# Mutating a nanobody against glucose-1-phosphate thymidylyltransferase

The target is a bacterial glucose-1-phosphate thymidylyltransferase: MLYGSIPAGGLGTRLQPIGFSKELAPVNGRAVIEYLIERLLLAGVDKIFINTAEDKTDLIRYLSTKSIYKDNLIYLVRERRGLLDGIVKPAEFLRSDDELFFGLPDTIWYPATAYQKVRAQKGNLVLGLFDTGTPERFDSVVTDSNNKILSIDVKVAHPKTKWTWAIGKLKVGIVPELVRLAQAQTGTPLFGSAMHAYSIASPSFGVKIEDSSCLDIGEPRDYRIAEQFVHDHAQ

The starting nanobody is: QLQLVESGGGLVQAGGSMRLSCAASGSFSSGASGWHRQAPGKQRELVAAIDGGDTAYDDSVKGRFTISRDNTKNTVYLQMNSLKVEDTAVYYCARLDEYGEFRLYWGQGTQVTVSS

The predicted pose of the binder on its target:
Amino acid sequence: MLYGSIPAGGLGTRLQPIGFSKELAPVNGRAVIEYLIERLLLAGVDKIFINTAEDKTDLIRYLSTKSIYKDNLIYLVRERRGLLDGIVKPAEFLRSDDELFFGLPDTIWYPATAYQKVRAQKGNLVLGLFDTGTPERFDSVVTDSNNKILSIDVKVAHPKTKWTWAIGKLKVGIVPELVRLAQAQTGTPLFGSAMHAYSIASPSFGVKIEDSSCLDIGEPRDYRIAEQFVHDHAQ
Amino acid sequence: QLQLVESGGGLVQAGGSMRLSCAASGSFSSGASGWHRQAPGKQRELVAAIDGGDTAYDDSVKGRFTISRDNTKNTVYLQMNSLKVEDTAVYYCARLDEYGEFRLYWGQGTQVTVSS
């Protein structure tokens, strides 16, 4: 079975005091998270976990009113434990051969067909790679000529590549090893570091989405930029 | 209200060809479109998607099916060649209009039956 997994428990500290969840940031009259939901549905991922926290009832209320996809959403309300946990929370309810399609709920990217390219790549861990123009702000991913991941650099000042992940898929069966690798790190478990360690031991793949663009909404001024970004790609 | 109407389905022999059309009753902005299918007793699956000049296909149809878009007719097509019995399904058009009231629109479906 194919499932979506959206880590929607983030605090959005760069956007405060806006008074609402960062995933609800408006872009062209819609919450930013809706762009990701729609892209998952377009890719045939019809059961989507929204993994969130008890203080984000505004997010649940908003999404529950959206008749076109409200019945496709499954809410998990859990304690915040970082991005890795926010992505893999659904695994305890799923079978090892199920797949989780994940993405970042505060991003918009093009082409909207990127999940289809991730889906077509075989592998237990597959990342969709975008050209954001600012790879130092993201996890950059180095691949060989066969899309095999060679390294993942978590937000380094001088990335080795322009290609960064914003979406991916994983087999549920790899989740225990990802968690173990993250827990072996000093401090807070980082998803990018766990994926890097996993990719060294087990072949993993990064699919470059050619002629792509990706924008994150991290500050209030980004609303105008995001609307122009969507407008430019709608032309 | 905007509506999507699929047409072009029906009965065809294995090895044959068929073209599905998905016409919109109103204007769509540019955005992604896709064809999905659901065989009896199976889950709905993506067949093909298009966004601008970019296309993507399920492995089971790659090389046999072609998705295309005619903006002057506000219509998305699925050309299906070398049809197999396994292609028998209800085919659904999906279109994303990032300026639309509902944004993601589905057609009602058209039956494609491939006989041996």

The site comprises target residues 28–47, the stretch from Tyr110 to Arg119, and the C-terminal end around Ala234, with each chain numbered sequentially. The nanobody's CDR1 meets that end, CDR2 lies along target Pro111–Lys117, and CDR3 and the framework cover the helix bearing target Glu38 and Leu42. All structures and binding effects here are computed predictions and may be mistaken.

## Round 1: S30N+D51L+Y99H+L104T

Binder Ser30 and Asp51 hydrogen-bond to the backbones of target Ala234 and Ala112, respectively. In CDR3, Tyr99 touches target Asn28 and Ala234, and Leu104 touches target Leu41. The variant scores far below the starting design. It has no reliable docked position, possibly because leucine cannot replace the Asp51 hydrogen bond, though no mutation is isolated.

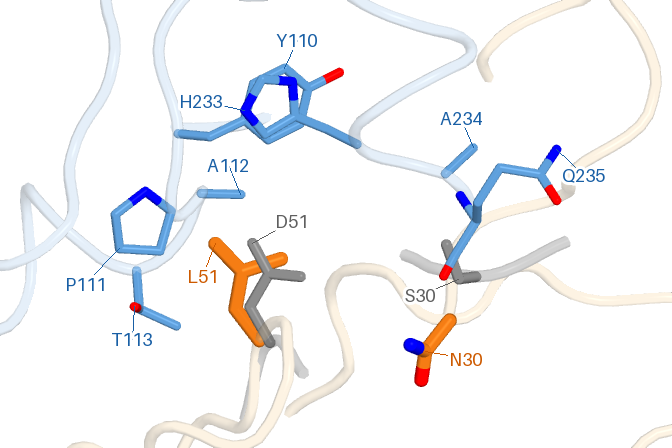
D51L and S30N overlaid on the earlier pose near target Ala112 and Ala234, with old side chains gray, new ones orange and target residues blue. The close-ups each come from a single predicted structure, whose polar contacts are dashed; the text goes by what most predictions agree on, which may be fewer bonds.

## Round 2: Y99L+G100P+R103G+L104I

Between binder Tyr99 and Leu104, the Gly100 backbone bonds to target Arg30, while Arg103 pairs with target Glu38 and bonds to target Tyr35. The result is level with the working design, which stays unchanged. Leu99 adds target His231 and Ile104 adds target Leu42, but Pro100 and Gly103 give up the polar bonds. Gains and losses may cancel.

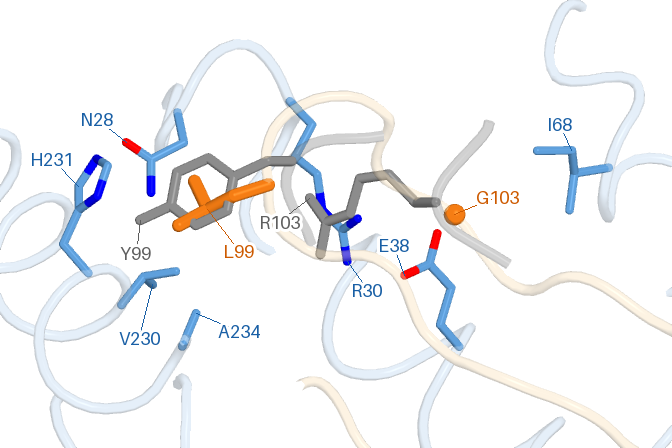
Y99L and R103G near target Arg30, Glu38 and His231.

## Round 3: S30D

Ser30 in CDR1 bonds to the backbone of target Ala234. With aspartate there, the design scores below the working design. Asp30 only grazes that alanine, perhaps because a carboxylate cannot donate a hydrogen bond as a hydroxyl does.

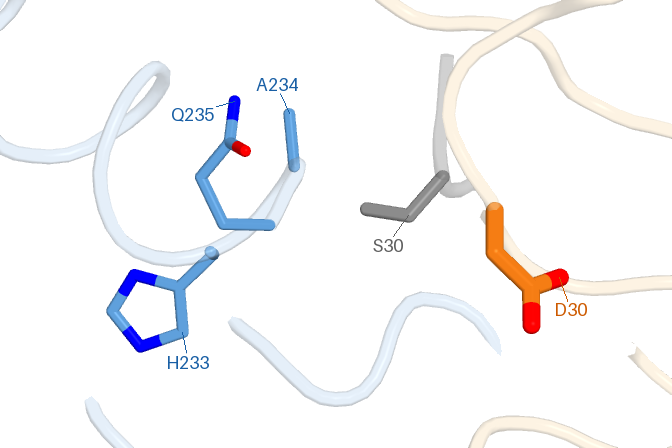
S30D beside target His233, Ala234 and Gln235.

## Round 4: Y99G

This mutation removes the CDR3 ring resting on target Asn28 and Ala234. It scores below the working design. Gly99 hardly reaches the target, and binder Glu98 and Arg103 lose packing too, suggesting that a side chain here also steadies the loop.

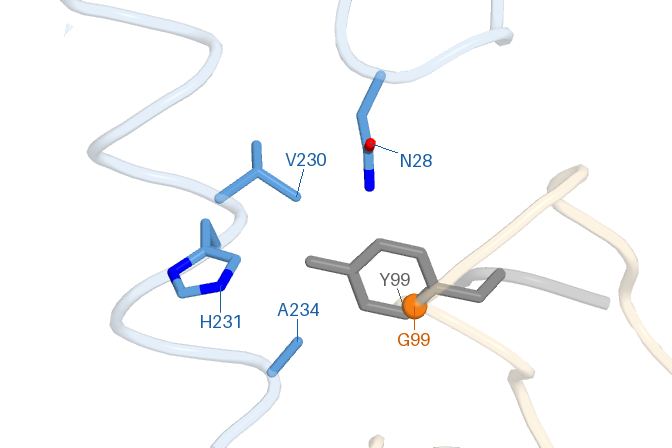
Y99G near target Asn28, His231 and Ala234.

## Round 5: L96A

Leu96, early in CDR3, lies against target Glu38. Shortening it to alanine puts the variant far below the working design. No dependable complex emerges, so the leucine's bulk may be needed to support the loop against the helix.

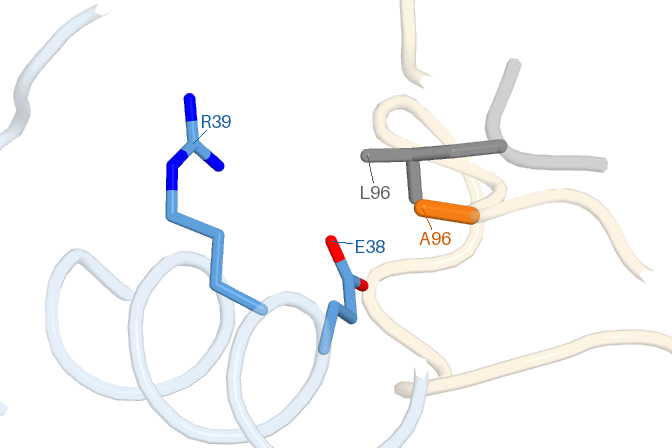
L96A overlaid on the earlier pose beside target Glu38 and Arg39.

## Round 6: D54Y+E98L+F102M+L104I

Binder Asp54 and Glu98 form salt bridges with target Lys117 and Arg39, respectively. Phe102 skims target Arg30, and Leu104 meets target Leu41. This combination scores far below the working design and cannot be placed with confidence. Removing both acids is a plausible cause, although the effects cannot be separated.

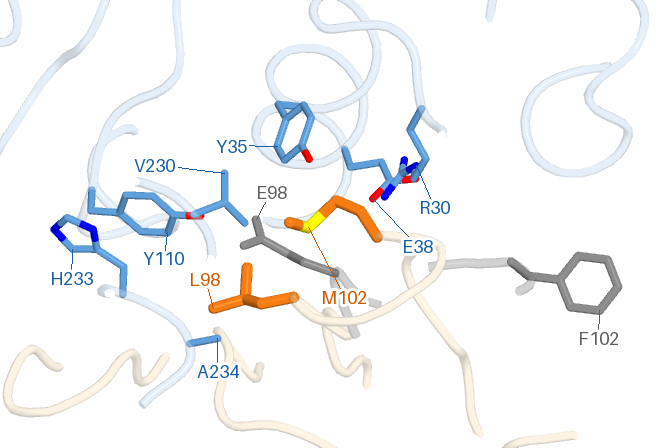
E98L and F102M near target Arg30, Tyr35 and Tyr110.

## Round 7: Y99L

Tyr99, which contacts target Asn28 and Ala234, now becomes leucine on its own. The variant scores above the working design and replaces it. Leu99 sits against target His231 and Ala234, while binder Ala32 gains contact with target Ala112. A branched hydrophobic side chain seems to fit better than the ring while supplying packing that glycine lacks.

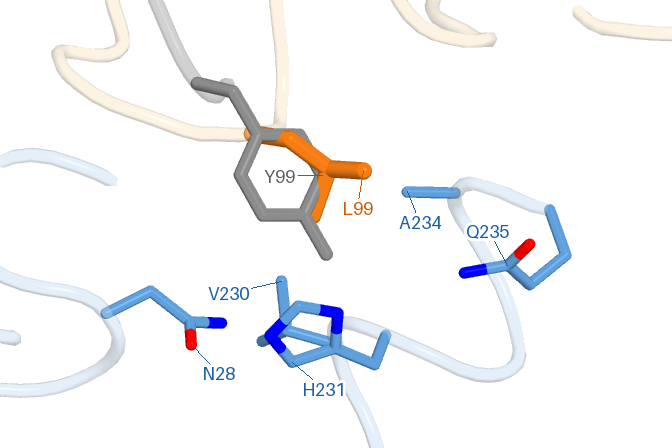
Y99L among target Asn28, His231 and Ala234.

## Round 8: D51F

Asp51 in CDR2 touches target Pro111 and Thr113 and bonds to the Ala112 backbone between them. Phenylalanine scores far below the working design, leaving the binding mode uncertain. Its ring cannot make that bond and probably crowds the target loop.

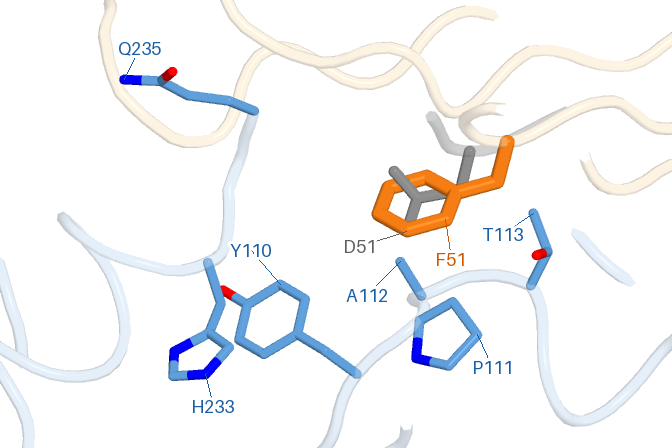
D51F beside target Pro111, Ala112 and Thr113.

## Round 9: E98R

In CDR3, Glu98 pairs with target Arg39 and hydrogen-bonds to target Tyr110. The charge reversal scores far below the working design. Arg98 still touches the tyrosine but loses both bonds and brings positive charge near target Arg39. Repulsion likely shifts the interface, since binder Ser30 and Leu99 also lose contacts.

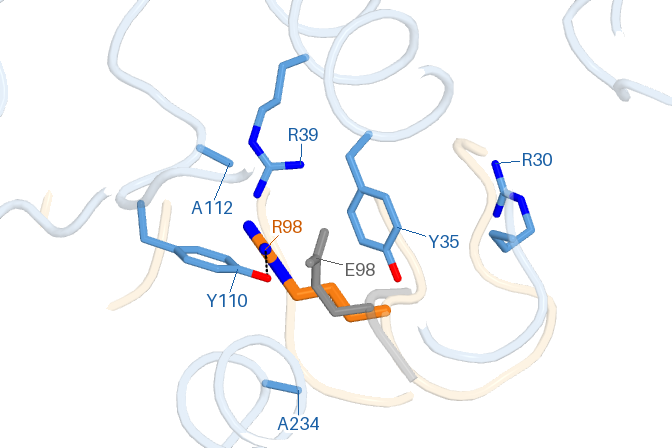
E98R near target Arg30, Arg39 and Tyr110.

## Round 10: S30D

With Leu99 present, binder Ser30 touches target Ala234 and bonds to it backbone to backbone. Aspartate again scores below serine. This time the bond survives and target Gln235 is added, while binder Ala32 leaves target Ala112. These contacts do not clearly explain the decline.

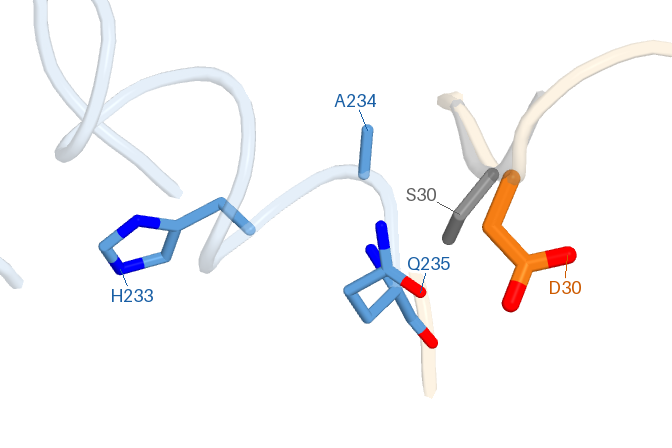
S30D with target His233, Ala234 and Gln235.

## Round 11: S29D+S30R+F102P+R103G

In CDR1, Ser29 brushes target Ala234 and Ser30 bonds to it. In CDR3, Phe102 and Arg103 now make only glancing contact around target Arg30. Together the mutations score above the working design, and all are carried forward.

Binder Asp29 settles against target Ala234, binder Arg30 keeps the backbone bond and reaches target Gln235, and Pro102 rests on target Arg30. Proline may stiffen the loop, and Gly103 removes a positive charge near that target arginine, but the gain belongs to the set.

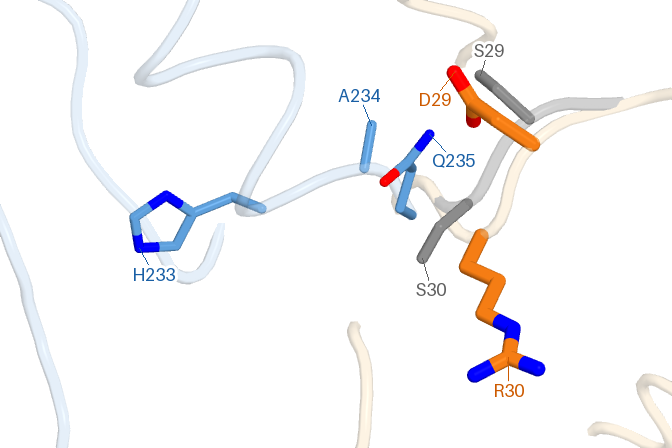
S30R and S29D beside target Ala234 and Gln235.

## Round 12: S33F+G34Y+D54M+T55E

Ser33 and Gly34 in CDR1 lightly touch target Leu42. In CDR2, Asp54 bonds to target Thr113 and Lys117, and the Thr55 backbone also holds that lysine. The variant falls far below the working design. Tyr34 reaches target Leu42 and Thr113, but both links to the lysine vanish, as does binder Asp51's bond to target Ala112. Added bulk apparently fails to compensate for the disrupted polar network.

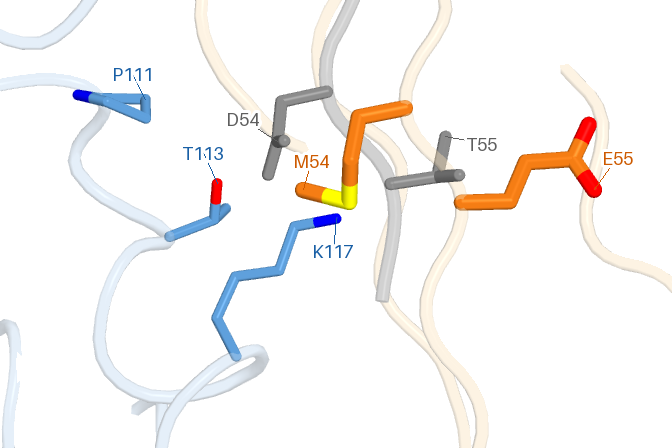
D54M and T55E near target Pro111, Thr113 and Lys117.

## Round 13: L96I

Binder Leu96, against target Glu38, is exchanged for its isomer. Isoleucine scores above leucine and enters the working design. Its own contacts are faint, but binder His36 gains packing with target Leu42, the Asp97 backbone bonds to target Arg30, and Pro102 meets target Gly29. Given the alanine result, bulk with branching near the backbone may help shape CDR3.

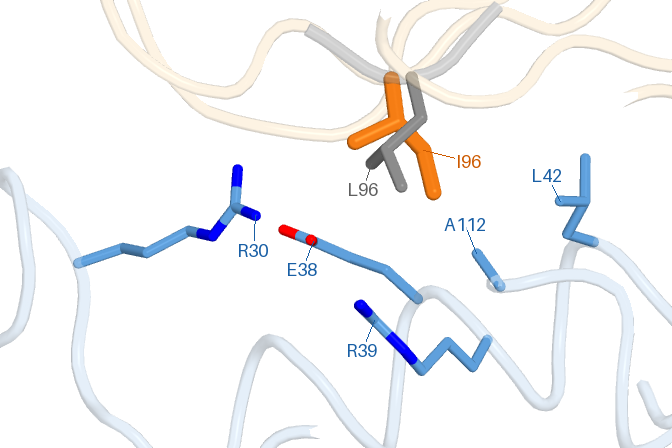
L96I near target Arg30, Glu38 and Leu42.

## Round 14: E101P

Glu101 in CDR3 has no persistent partner on the target. Proline scores about the same and is not kept. It likewise stays clear of the target, and small packing changes elsewhere may offset each other, suggesting a tolerant position.

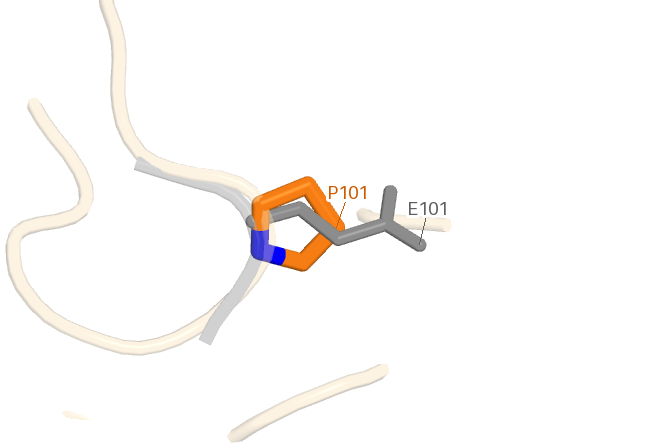
E101P, with no target residue close enough to draw.

## Round 15: R30E+D54E+A56V+L104F

Binder Arg30 touches target Ala234 and Gln235, Asp54 pairs with target Lys117, Ala56 meets target Gln116, and Leu104 lies on target Glu38, Leu41 and Ile68. The variant scores on a par with the working design and is not adopted.

Glu54 preserves the salt bridge, Val56 adds target Thr113, and Phe104 trades target Ile68 for Leu42, so retained chemistry may explain the tie. Binder Glu30 bonds to target Ala234 through its backbone, hinting that charge alone does not explain the S30D results.

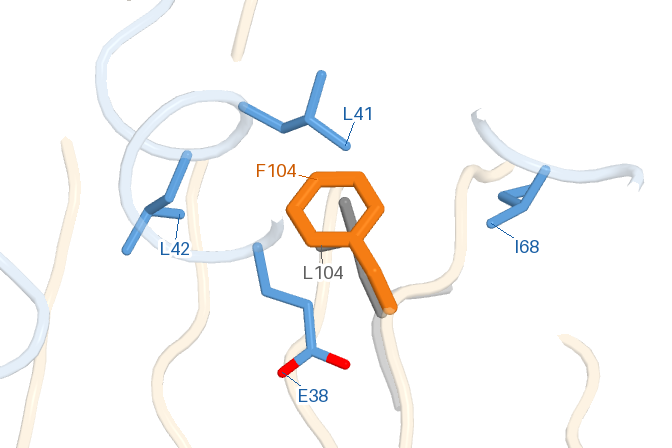
L104F among target Glu38, Leu41, Leu42 and Ile68.

## Round 16: R30S+L99Y+P102F+G103R

These mutations restore starting residues. Binder Arg30 and Leu99 contact the target's C-terminal end, Pro102 covers target Gly29 and Arg30, and Gly103 makes little contact. The reversion scores far below the working design. Tyr99 keeps the leucine's partners, but Phe102 loses the proline's packing, and Arg103 pairs with target Glu38 while approaching target Arg30. Looser packing and repulsion may both contribute.

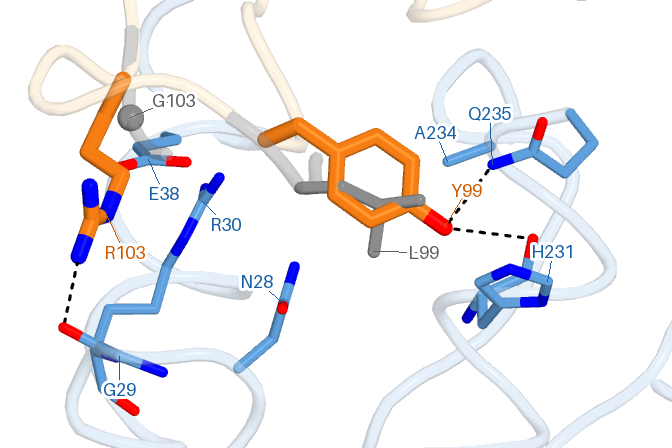
L99Y and G103R near target Arg30, Glu38 and His231.

## The design with S29D+S30R+L96I+L99 from Y99L, and F102P+R103G

The best design carries the mutations of rounds 7, 11 and 13 and scores far above the start: QLQLVESGGGLVQAGGSMRLSCAASGSFDRGASGWHRQAPGKQRELVAAIDGGDTAYDDSVKGRFTISRDNTKNTVYLQMNSLKVEDTAVYYCARIDELGEPGLYWGQGTQVTVSS

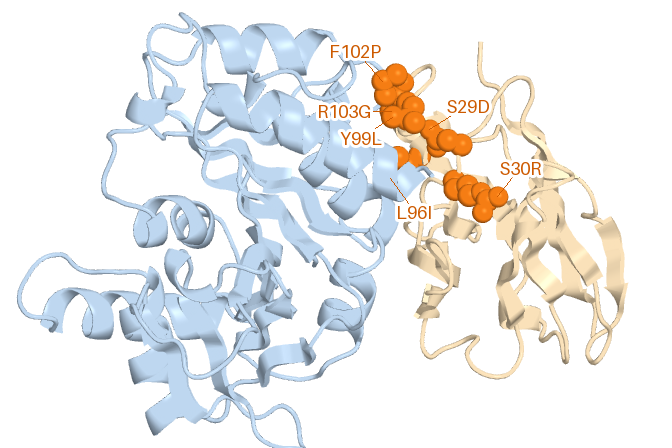
The final complex, with the target pale blue, the binder pale orange and the mutated side chains as orange spheres.

The predictions favor acidic side chains at binder positions 51, 54 and 98. Asp51 bonds to target Ala112 and His233, Asp54 pairs with target Lys117, and Glu98 bonds to target Tyr110 and pairs with a target arginine, initially Arg39 and finally Arg30. Framework His36 and Leu46 add contacts with target Leu42 and Ala43.

Predicted binding also benefits from isoleucine at binder position 96 and leucine at 99, each supported by a single mutation. Binder Asp29, Arg30, Pro102 and Gly103 are favored as a group. Position 101 tolerates proline, and 104 appears to accept other large hydrophobic residues. The predictions argue against bulky hydrophobic replacements for the three acids, positive charge at 98, very small side chains at 96 or 99, and aspartate at binder position 30.